# Mutational analysis of a nanobody designed against an apple pectinesterase inhibitor domain protein

The starting design was a 123-residue nanobody modelled against a helical face of a pectinesterase inhibitor domain-containing protein from Malus domestica. Nothing was measured experimentally; all structures and binding effects were computational predictions.

Target sequence: MIYADTAKVRETVDLINELINDEPGNIPAEDCRNNYNDVIQITLPQATEAFSKGAYKSVELGMVNIVANADSRETGFSGGSPFKDQSKAVHDLAYVAAAIARVLPS

Starting binder sequence: QVQLQESGGGLVQAGGSLRLSCTASGRTSDLFAMGWFRQAPGKEREFVATVVLNHDFTDYADSVKGRFTISRDNAKNTVYLQMNSLKPEDTAVYYCAAQLPYGRLYPYDYDYWGQGTQVTVSS

Co-folded model of the target and the binder:
């Protein structure tokens, strides 16, 4: 689930970049790109490392953070962003990954 | 844009208890987590406990597990640290901290910090 969520976040960033190219100065889209890049560069690698070490509580925390990130990014767009389906997929994959991590023995 | 106010610190004998409170004000609706850190003289600041505000998740440093309990009251934008079975090594300045949901994990960058409250545990 972490790898599937990583792939979805990267896909979402690509769509955001296309939106910014078409609408330069779209502040909500730029904020979303910056925050999803932090997820790619910081949160997902840390969760992946935590998983490899059996630190499943840290995996759960990282995945719950991504859920909150995806939800927060949609609040900048009235009526939903142009990438809301991708944001929902990011949310749902991270939510399932958090639920799995919660039940793993640590 | 978020201010944190700690209270509840003081002097207590070993084996005793204290409860710390931290109230957040300002733009609190976007906060992801709140937590407690502590710093003893001559030591680096260390993680103590965290609670996620929108999820049933808490975590603790190994040194306080079973003795400290973090809890929250979202209606009051307040978190509590119940500290039981206190030891002299728990003596430190305790800081409340709050984190936005911008892709970071504890104990990494917390975005907002209180001024700290002194806890002193005498033997």

Residues were numbered sequentially along each chain, without an antibody scheme. Binder Phe32 in CDR1 lay on a largely nonpolar patch formed by target Leu61, Val64, Asn65 and Ala68. In CDR2, Phe57 covered target Lys57, Glu60 and Leu61, while Asp56 formed a salt bridge with target Arg102. CDR3 reached across target Asn35, Thr43, Gln46 and Asn69. This design served as the first lead.

## Round 1

Binder Phe32, on the nonpolar patch, was mutated to Gln, and Gly103, whose backbone hydrogen-bonded to target Thr43, to Leu. Following these mutations, the complex was predicted to be far less stable. No reliable pose emerged. Lost aromatic packing or crowding at the glycine may have been responsible.

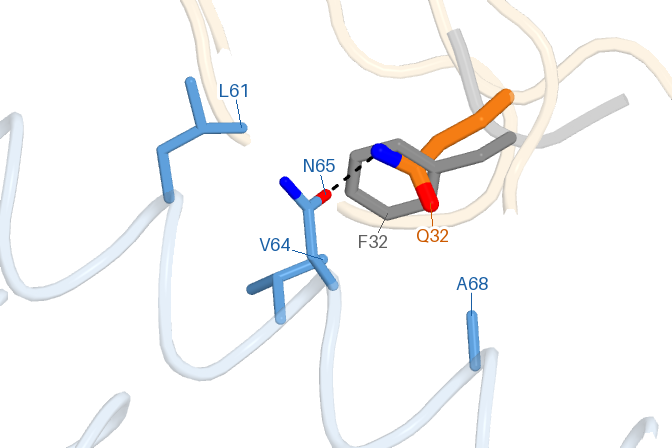
Phe32 to Gln, with the old side chain gray, the new one orange, and target Leu61, Val64, Asn65 and Ala68 blue. Here and below, any dashes link polar atoms that lie close in one sampled model; the discussion ignores those that don't recur across predictions.

## Round 2

Phe32 to Ser and Gly103 to Ser altered the same two contact points. With these mutations, the modelled binder appeared to bind far less tightly than the current lead. Its placement was again uncertain. Serine is small, so bulk alone seemed an unlikely explanation; the ring, glycine's backbone freedom or both probably mattered.

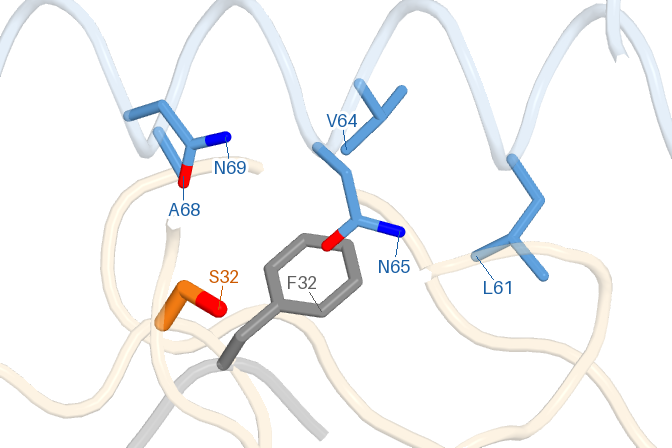
Phe32 to Ser beside target Leu61, Val64, Asn65, Ala68 and Asn69.

## Round 3

Leu105 to Thr replaced a residue touching target Thr43, Gln46 and Gly62, and Tyr108 to Val one touching Gln46. The binder bearing both was predicted to engage the target about as tightly as the current lead, which was retained. Thr105 only grazed target Ile42 and Gln46, and Val108 made no lasting contact, suggesting that the original side chains had contributed little.

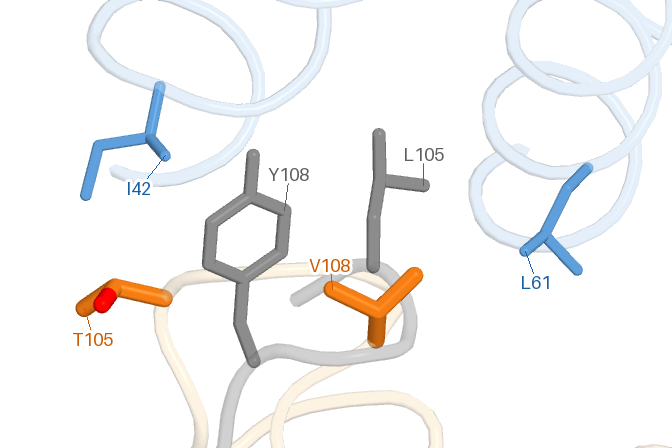
Leu105 to Thr and Tyr108 to Val, with target Ile42 and Leu61.

## Round 4

Binder Pro101, which touched target Ala68 and hydrogen-bonded through its backbone to Asn69, was mutated to Thr, and Leu105, against target Thr43, Gln46 and Gly62, to Phe. Introduced together, these were a predicted improvement for binding and were carried forward.

Thr101 kept proline's contacts and added a backbone hydrogen bond to target Asn65. Phe105 lay against target Leu61 and Asn65, its backbone bonding to Gln46. Elsewhere, binder Arg104 gained a salt bridge with target Asp38. Replacing proline frees a backbone NH, and phenylalanine offers a broader nonpolar face; either could have reseated the loop.

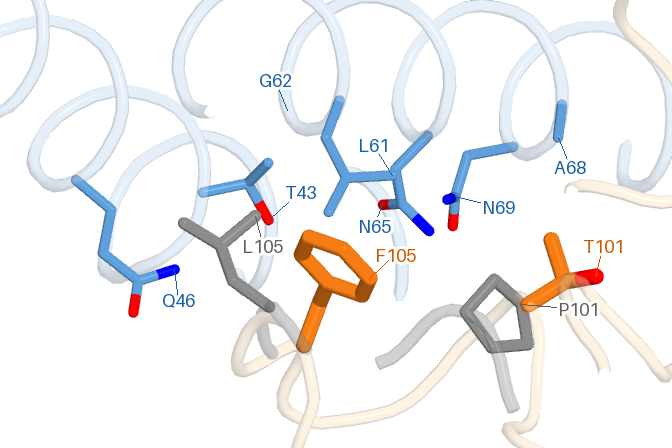
Pro101 to Thr and Leu105 to Phe among target Gln46, Leu61, Asn65, Ala68 and Asn69.

## Round 5

Phe32 to Leu changed the residue on the nonpolar patch, and Tyr106 to Lys one now resting on target Ile42. Following these mutations, the computed complex was far less stable than that of the current lead. Leu32 reached only target Asn65, and Lys106 had no persistent partner. Leucine apparently covered less than the ring, although the lysine may share the blame.

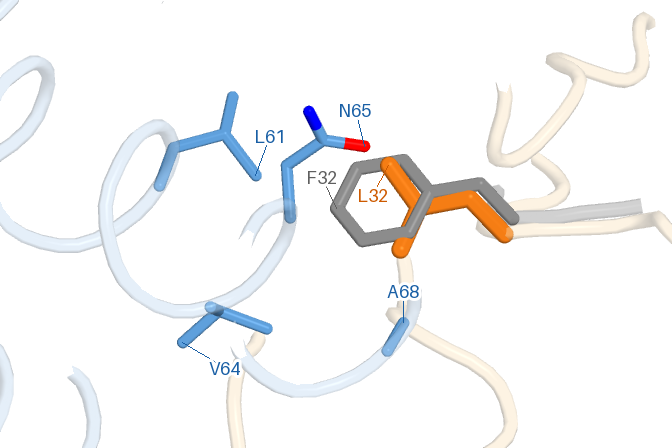
Phe32 to Leu beside target Leu61, Val64, Asn65 and Ala68.

## Round 6

Asn54 to Ala, Tyr102 to Phe and Arg104 to Phe were combined. Asn54 had grazed target Ala68, Tyr102 had touched target Arg73, and Arg104 had met target Asp38 and Ile42. With these mutations, the binder appeared in the model to bind far less tightly. No dependable pose was found; losing the salt bridge was one possible cause.

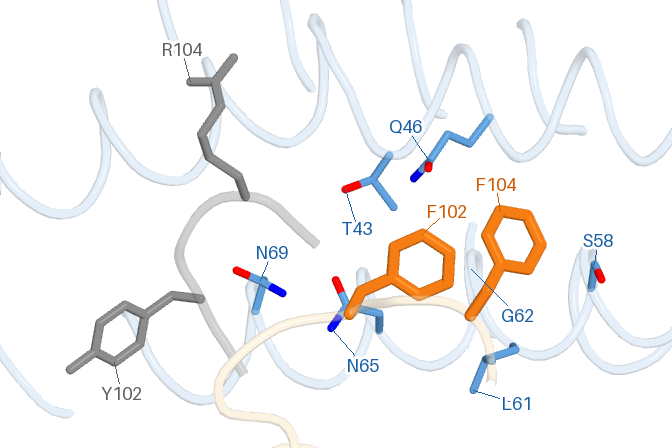
Arg104 to Phe and Tyr102 to Phe, with target Thr43, Gln46, Leu61, Asn65 and Asn69.

## Round 7

Binder Asn54, at the edge of target Ala68, was mutated to Leu, and Tyr108, now on target Leu61, to Arg. The resulting binder was predicted to engage the target less tightly than the current lead. Neither new residue held a contact. Binder Thr101 and Phe105 lost backbone bonds to target Asn69 and Gln46, respectively, suggesting an unfavorable shift of CDR3.

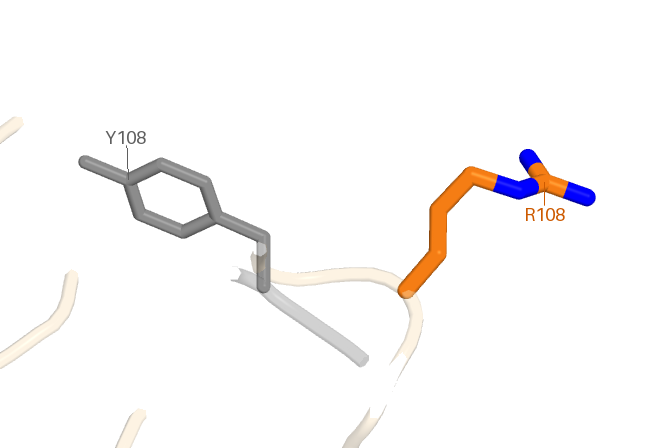
Tyr108 to Arg, with no target residue near enough to be drawn.

## Round 8

Arg104 to Gly, Phe105 to Asn and Pro107 to Glu altered CDR3. Arg104 had paired with target Asp38, and the other two had rested on target Leu61. Introduced together, they were a large predicted setback for binding. The binder could not be placed reliably, plausibly because charge pairing, nonpolar packing and loop rigidity were removed at once.

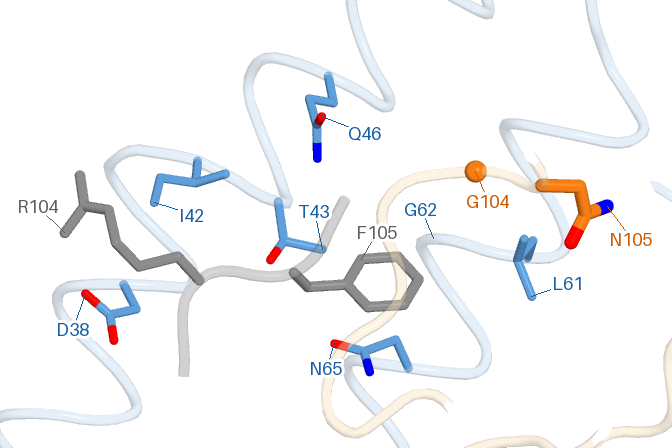
Phe105 to Asn and Arg104 to Gly, with target Asp38, Ile42, Gln46, Leu61 and Asn65.

## Round 9

Gln99 to Lys and Tyr108 to Lys accompanied the reversion Thr101 to Pro. Gln99 had lacked a stable contact, Tyr108 had touched target Leu61, and Thr101 had bonded to target Asn65 and Asn69. Following these mutations, the complex was predicted to be less stable. Neither lysine engaged the target, Pro101 lacked the Asn65 bond, and binder Arg104 lost its salt bridge. This fitted a role for Thr101 in positioning the loop, without isolating it.

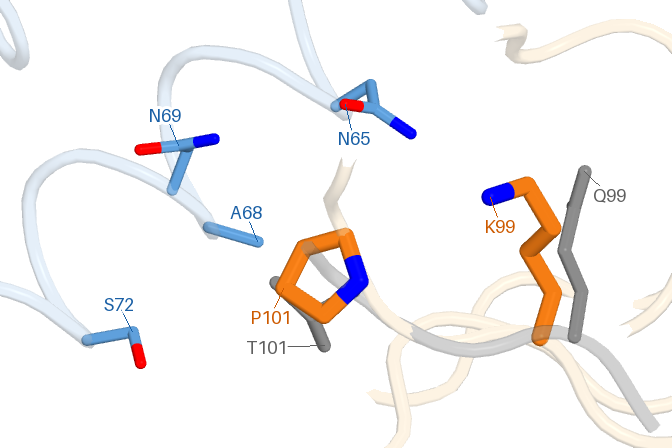
Thr101 to Pro and Gln99 to Lys, with target Asn65, Ala68, Asn69 and Ser72.

## Round 10

Val52 to Ala, Phe57 to Trp and Tyr106 to Asp were combined. Val52 had touched target Val64, Phe57 target Lys57, Glu60 and Leu61, and Tyr106 target Ile42. With these mutations, the modelled binder appeared to bind less tightly. Trp57 kept the packing and hydrogen-bonded to the target Lys57 backbone, but Ala52 only brushed target Leu61, Asp106 disengaged, and binder Arg104 lost its salt bridge. The losses presumably outweighed the gains.

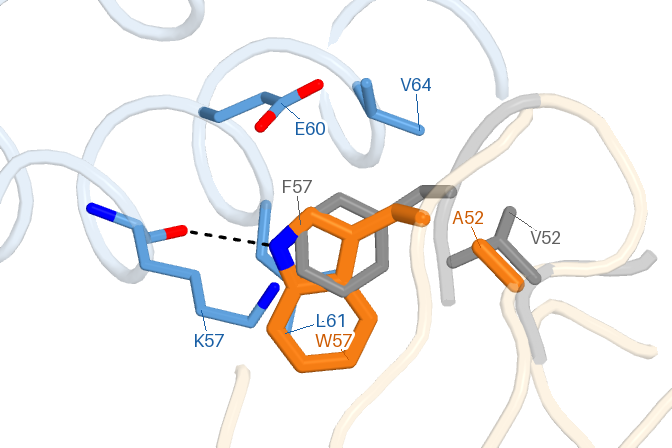
Phe57 to Trp and Val52 to Ala beside target Lys57, Glu60, Leu61 and Val64.

## Round 11

Phe57 to Leu came with Gln99 to Arg and Pro107 to Lys. Phe57 had covered target Lys57, Glu60 and Leu61, Pro107 had also touched Leu61, and Gln99 had no regular partner. The binder bearing these mutations was predicted to engage the target more tightly than the current lead, and replaced it.

Leu57 kept the ring's contacts and also reached target Val64. Arg99 made no lasting contact, Lys107 skimmed target Ser58, and binder Asp30 gained a hydrogen bond to target Ser72. Branched leucine may have fitted the patch better, or added positive charge may have suited the acidic target.

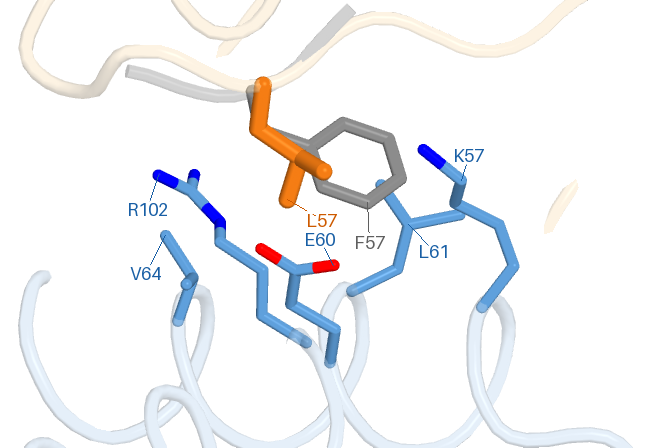
Phe57 to Leu among target Lys57, Glu60, Leu61, Val64 and Arg102.

## Round 12

Binder Asp30, bonded to target Ser72, was mutated to Leu, and Tyr106, on target Ile42, to Arg. Introduced into the current lead, the pair was a predicted setback for binding. Leu30 held no contact, and Arg106 only skimmed target Ile42 and Gln46. Leucine's side chain cannot hydrogen-bond, and arginine probably covered the isoleucine less well than tyrosine.

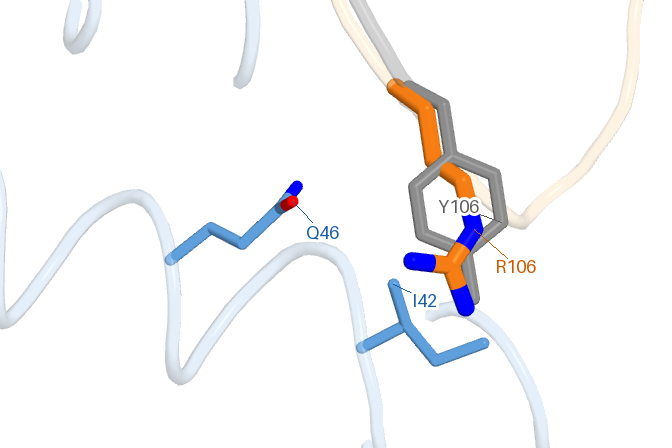
Tyr106 to Arg beside target Ile42 and Gln46.

## Round 13

Asp56 to Gly, Thr101 to Arg and Tyr106 to Asn were combined. The Asp56 backbone had bonded to target Arg102, Thr101 had met target Ala68, Ser72 and Arg73, and Tyr106 target Ile42. Following these mutations, the computed complex was far less stable. No trustworthy pose remained. A bulky cation near target Arg73, a looser CDR2 or lost packing could each have contributed.

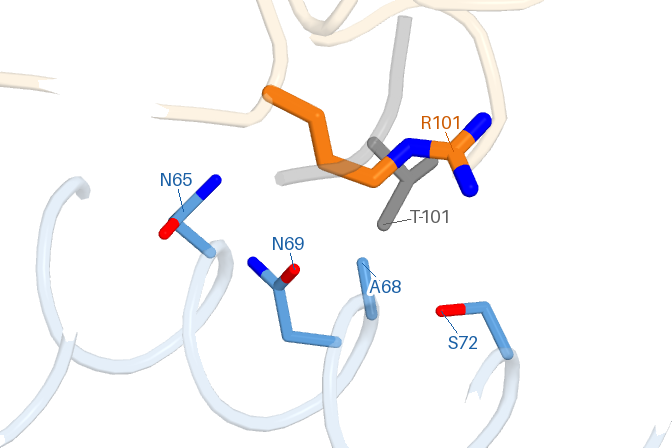
Thr101 to Arg, with target Asn65, Ala68, Asn69 and Ser72.

## Round 14

Binder Leu57, spanning target Lys57, Glu60, Leu61 and Val64, was mutated to Gln, and Arg104, against target Asp38 and Ile42, to Lys. With both mutations, the binder appeared in the prediction to bind far less tightly. Its position was unresolved. A polar amide may have suited the patch poorly, and lysine kept the charge but lacked arginine's flat guanidinium group.

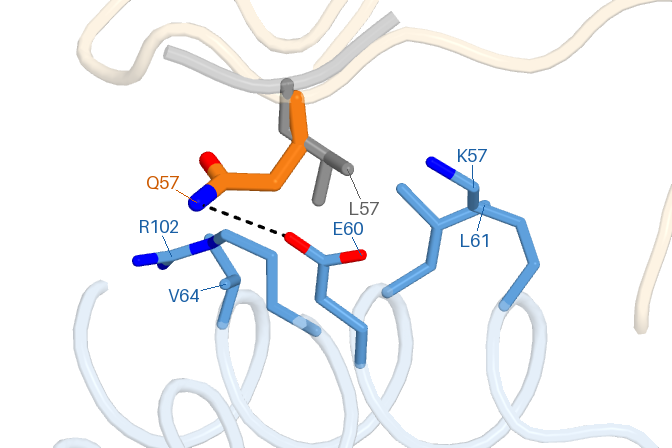
Leu57 to Gln among target Lys57, Glu60, Leu61, Val64 and Arg102.

## Round 15

Asp30 to Leu, Asp59 to Glu and Tyr106 to Val were combined. Asp30 had bonded to target Ser72, Asp59 had leaned on target Lys57 and Leu61, and Tyr106 on target Ile42. This binder was predicted to engage the target less tightly than the current lead. Leu30 and Glu59 made only glancing contacts, Val106 held none, and binder Leu57 left target Val64. Several small losses probably accumulated.

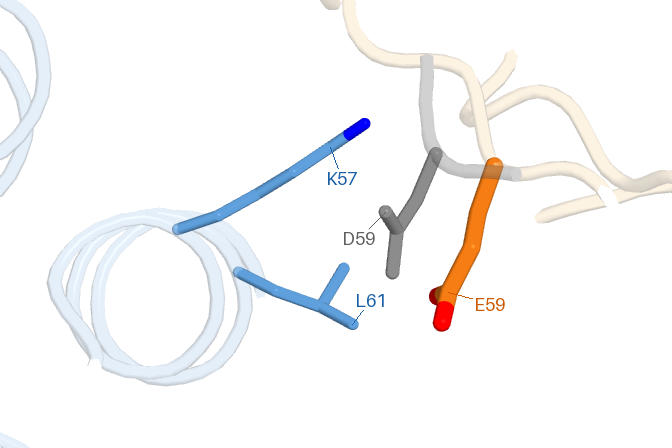
Asp59 to Glu beside target Lys57 and Leu61.

## Round 16

Leu57 to Glu came with Tyr102 to Val and Phe105 to Trp. Leu57 had covered the patch beside target Glu60, the Tyr102 backbone had bonded to target Asn65, and Phe105 had touched target Thr43, Leu61 and Asn65. Introduced together, they were a large predicted setback for binding.

Val102 and Trp105 preserved and extended the earlier contacts. Glu57 formed a salt bridge with target Arg102 but left the nonpolar patch and sat near target Glu60, while binder Asp56 lost its backbone bond. Charge repulsion and lost packing seemed the likeliest causes.

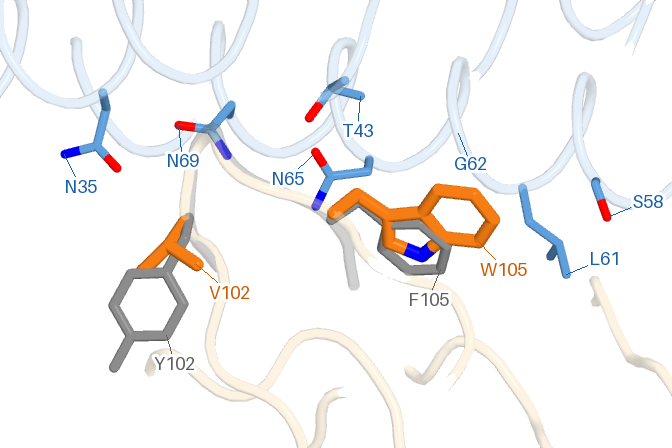
Phe105 to Trp and Tyr102 to Val, with target Thr43, Leu61, Gly62, Asn65 and Asn69.

## Round 17

Thr58 to Gln, Asp59 to Ser and Phe105 to Leu were combined. The Thr58 backbone had bonded to target Lys57, Asp59 had touched target Lys57 and Leu61, and Phe105 target Thr43, Leu61 and Asn65. Following these mutations, the complex was predicted to be less stable. Gln58 and Leu105 kept the same partners, but Ser59 disengaged and binder Leu57 lost target Val64. Removing an acid near target Lys57 or shrinking residue 105 may have been costly.

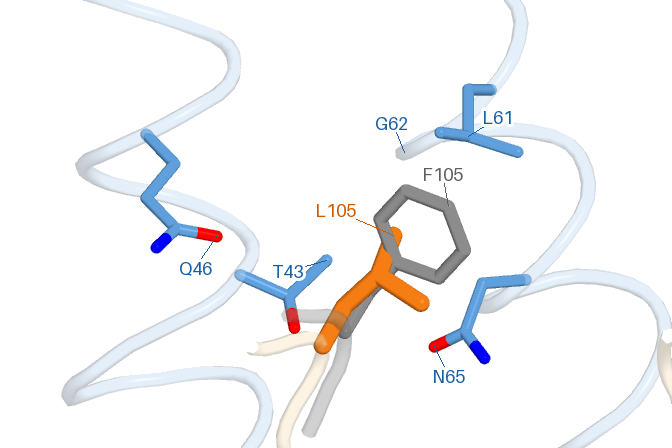
Phe105 to Leu among target Thr43, Gln46, Leu61, Gly62 and Asn65.

## The final design and what the predictions favored

The best design came from round 11 and carried Phe57 to Leu, Gln99 to Arg, Pro101 to Thr, Leu105 to Phe and Pro107 to Lys. It was predicted to bind far better than the start, with a confidently modelled interface.

Final binder sequence: QVQLQESGGGLVQAGGSLRLSCTASGRTSDLFAMGWFRQAPGKEREFVATVVLNHDLTDYADSVKGRFTISRDNAKNTVYLQMNSLKPEDTAVYYCAARLTYGRFYKYDYDYWGQGTQVTVSS

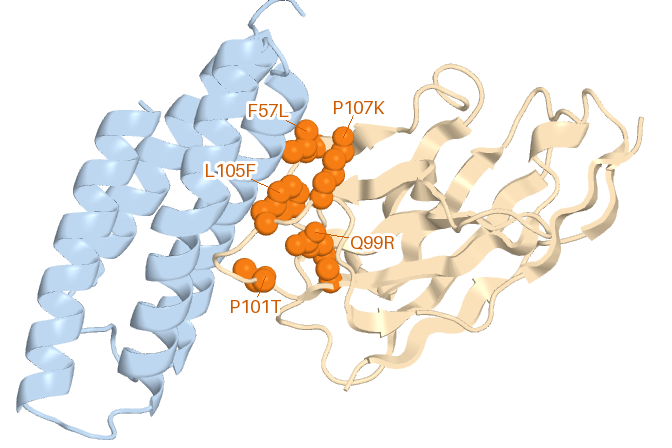
The final complex, with the target pale blue, the binder pale orange and side chains differing from the start as orange spheres.

The predictions favored nonpolar cover around target Leu61, Val64, Asn65 and Ala68, supplied by aromatic Phe32 and Phe105 and aliphatic Leu57 of the binder. They also favored a CDR3 with Thr101 and Gly103, able to present its backbone to target Asn35, Thr43, Asn65, Asn69 and Arg73. At the rim, the preferred binder placed Arg104 and Tyr106 by target Asp38 and Ile42, Asp30 by target Ser72, and Asp59 by target Lys57.

Because every round combined mutations, these individual preferences remained inferences. The predictions argued against smaller side chains at binder position 32, polar or acidic ones at 57, and replacement of Gly103, Arg104 or Tyr106. They also disfavored gaining a hydrogen bond or salt bridge at the expense of nonpolar packing.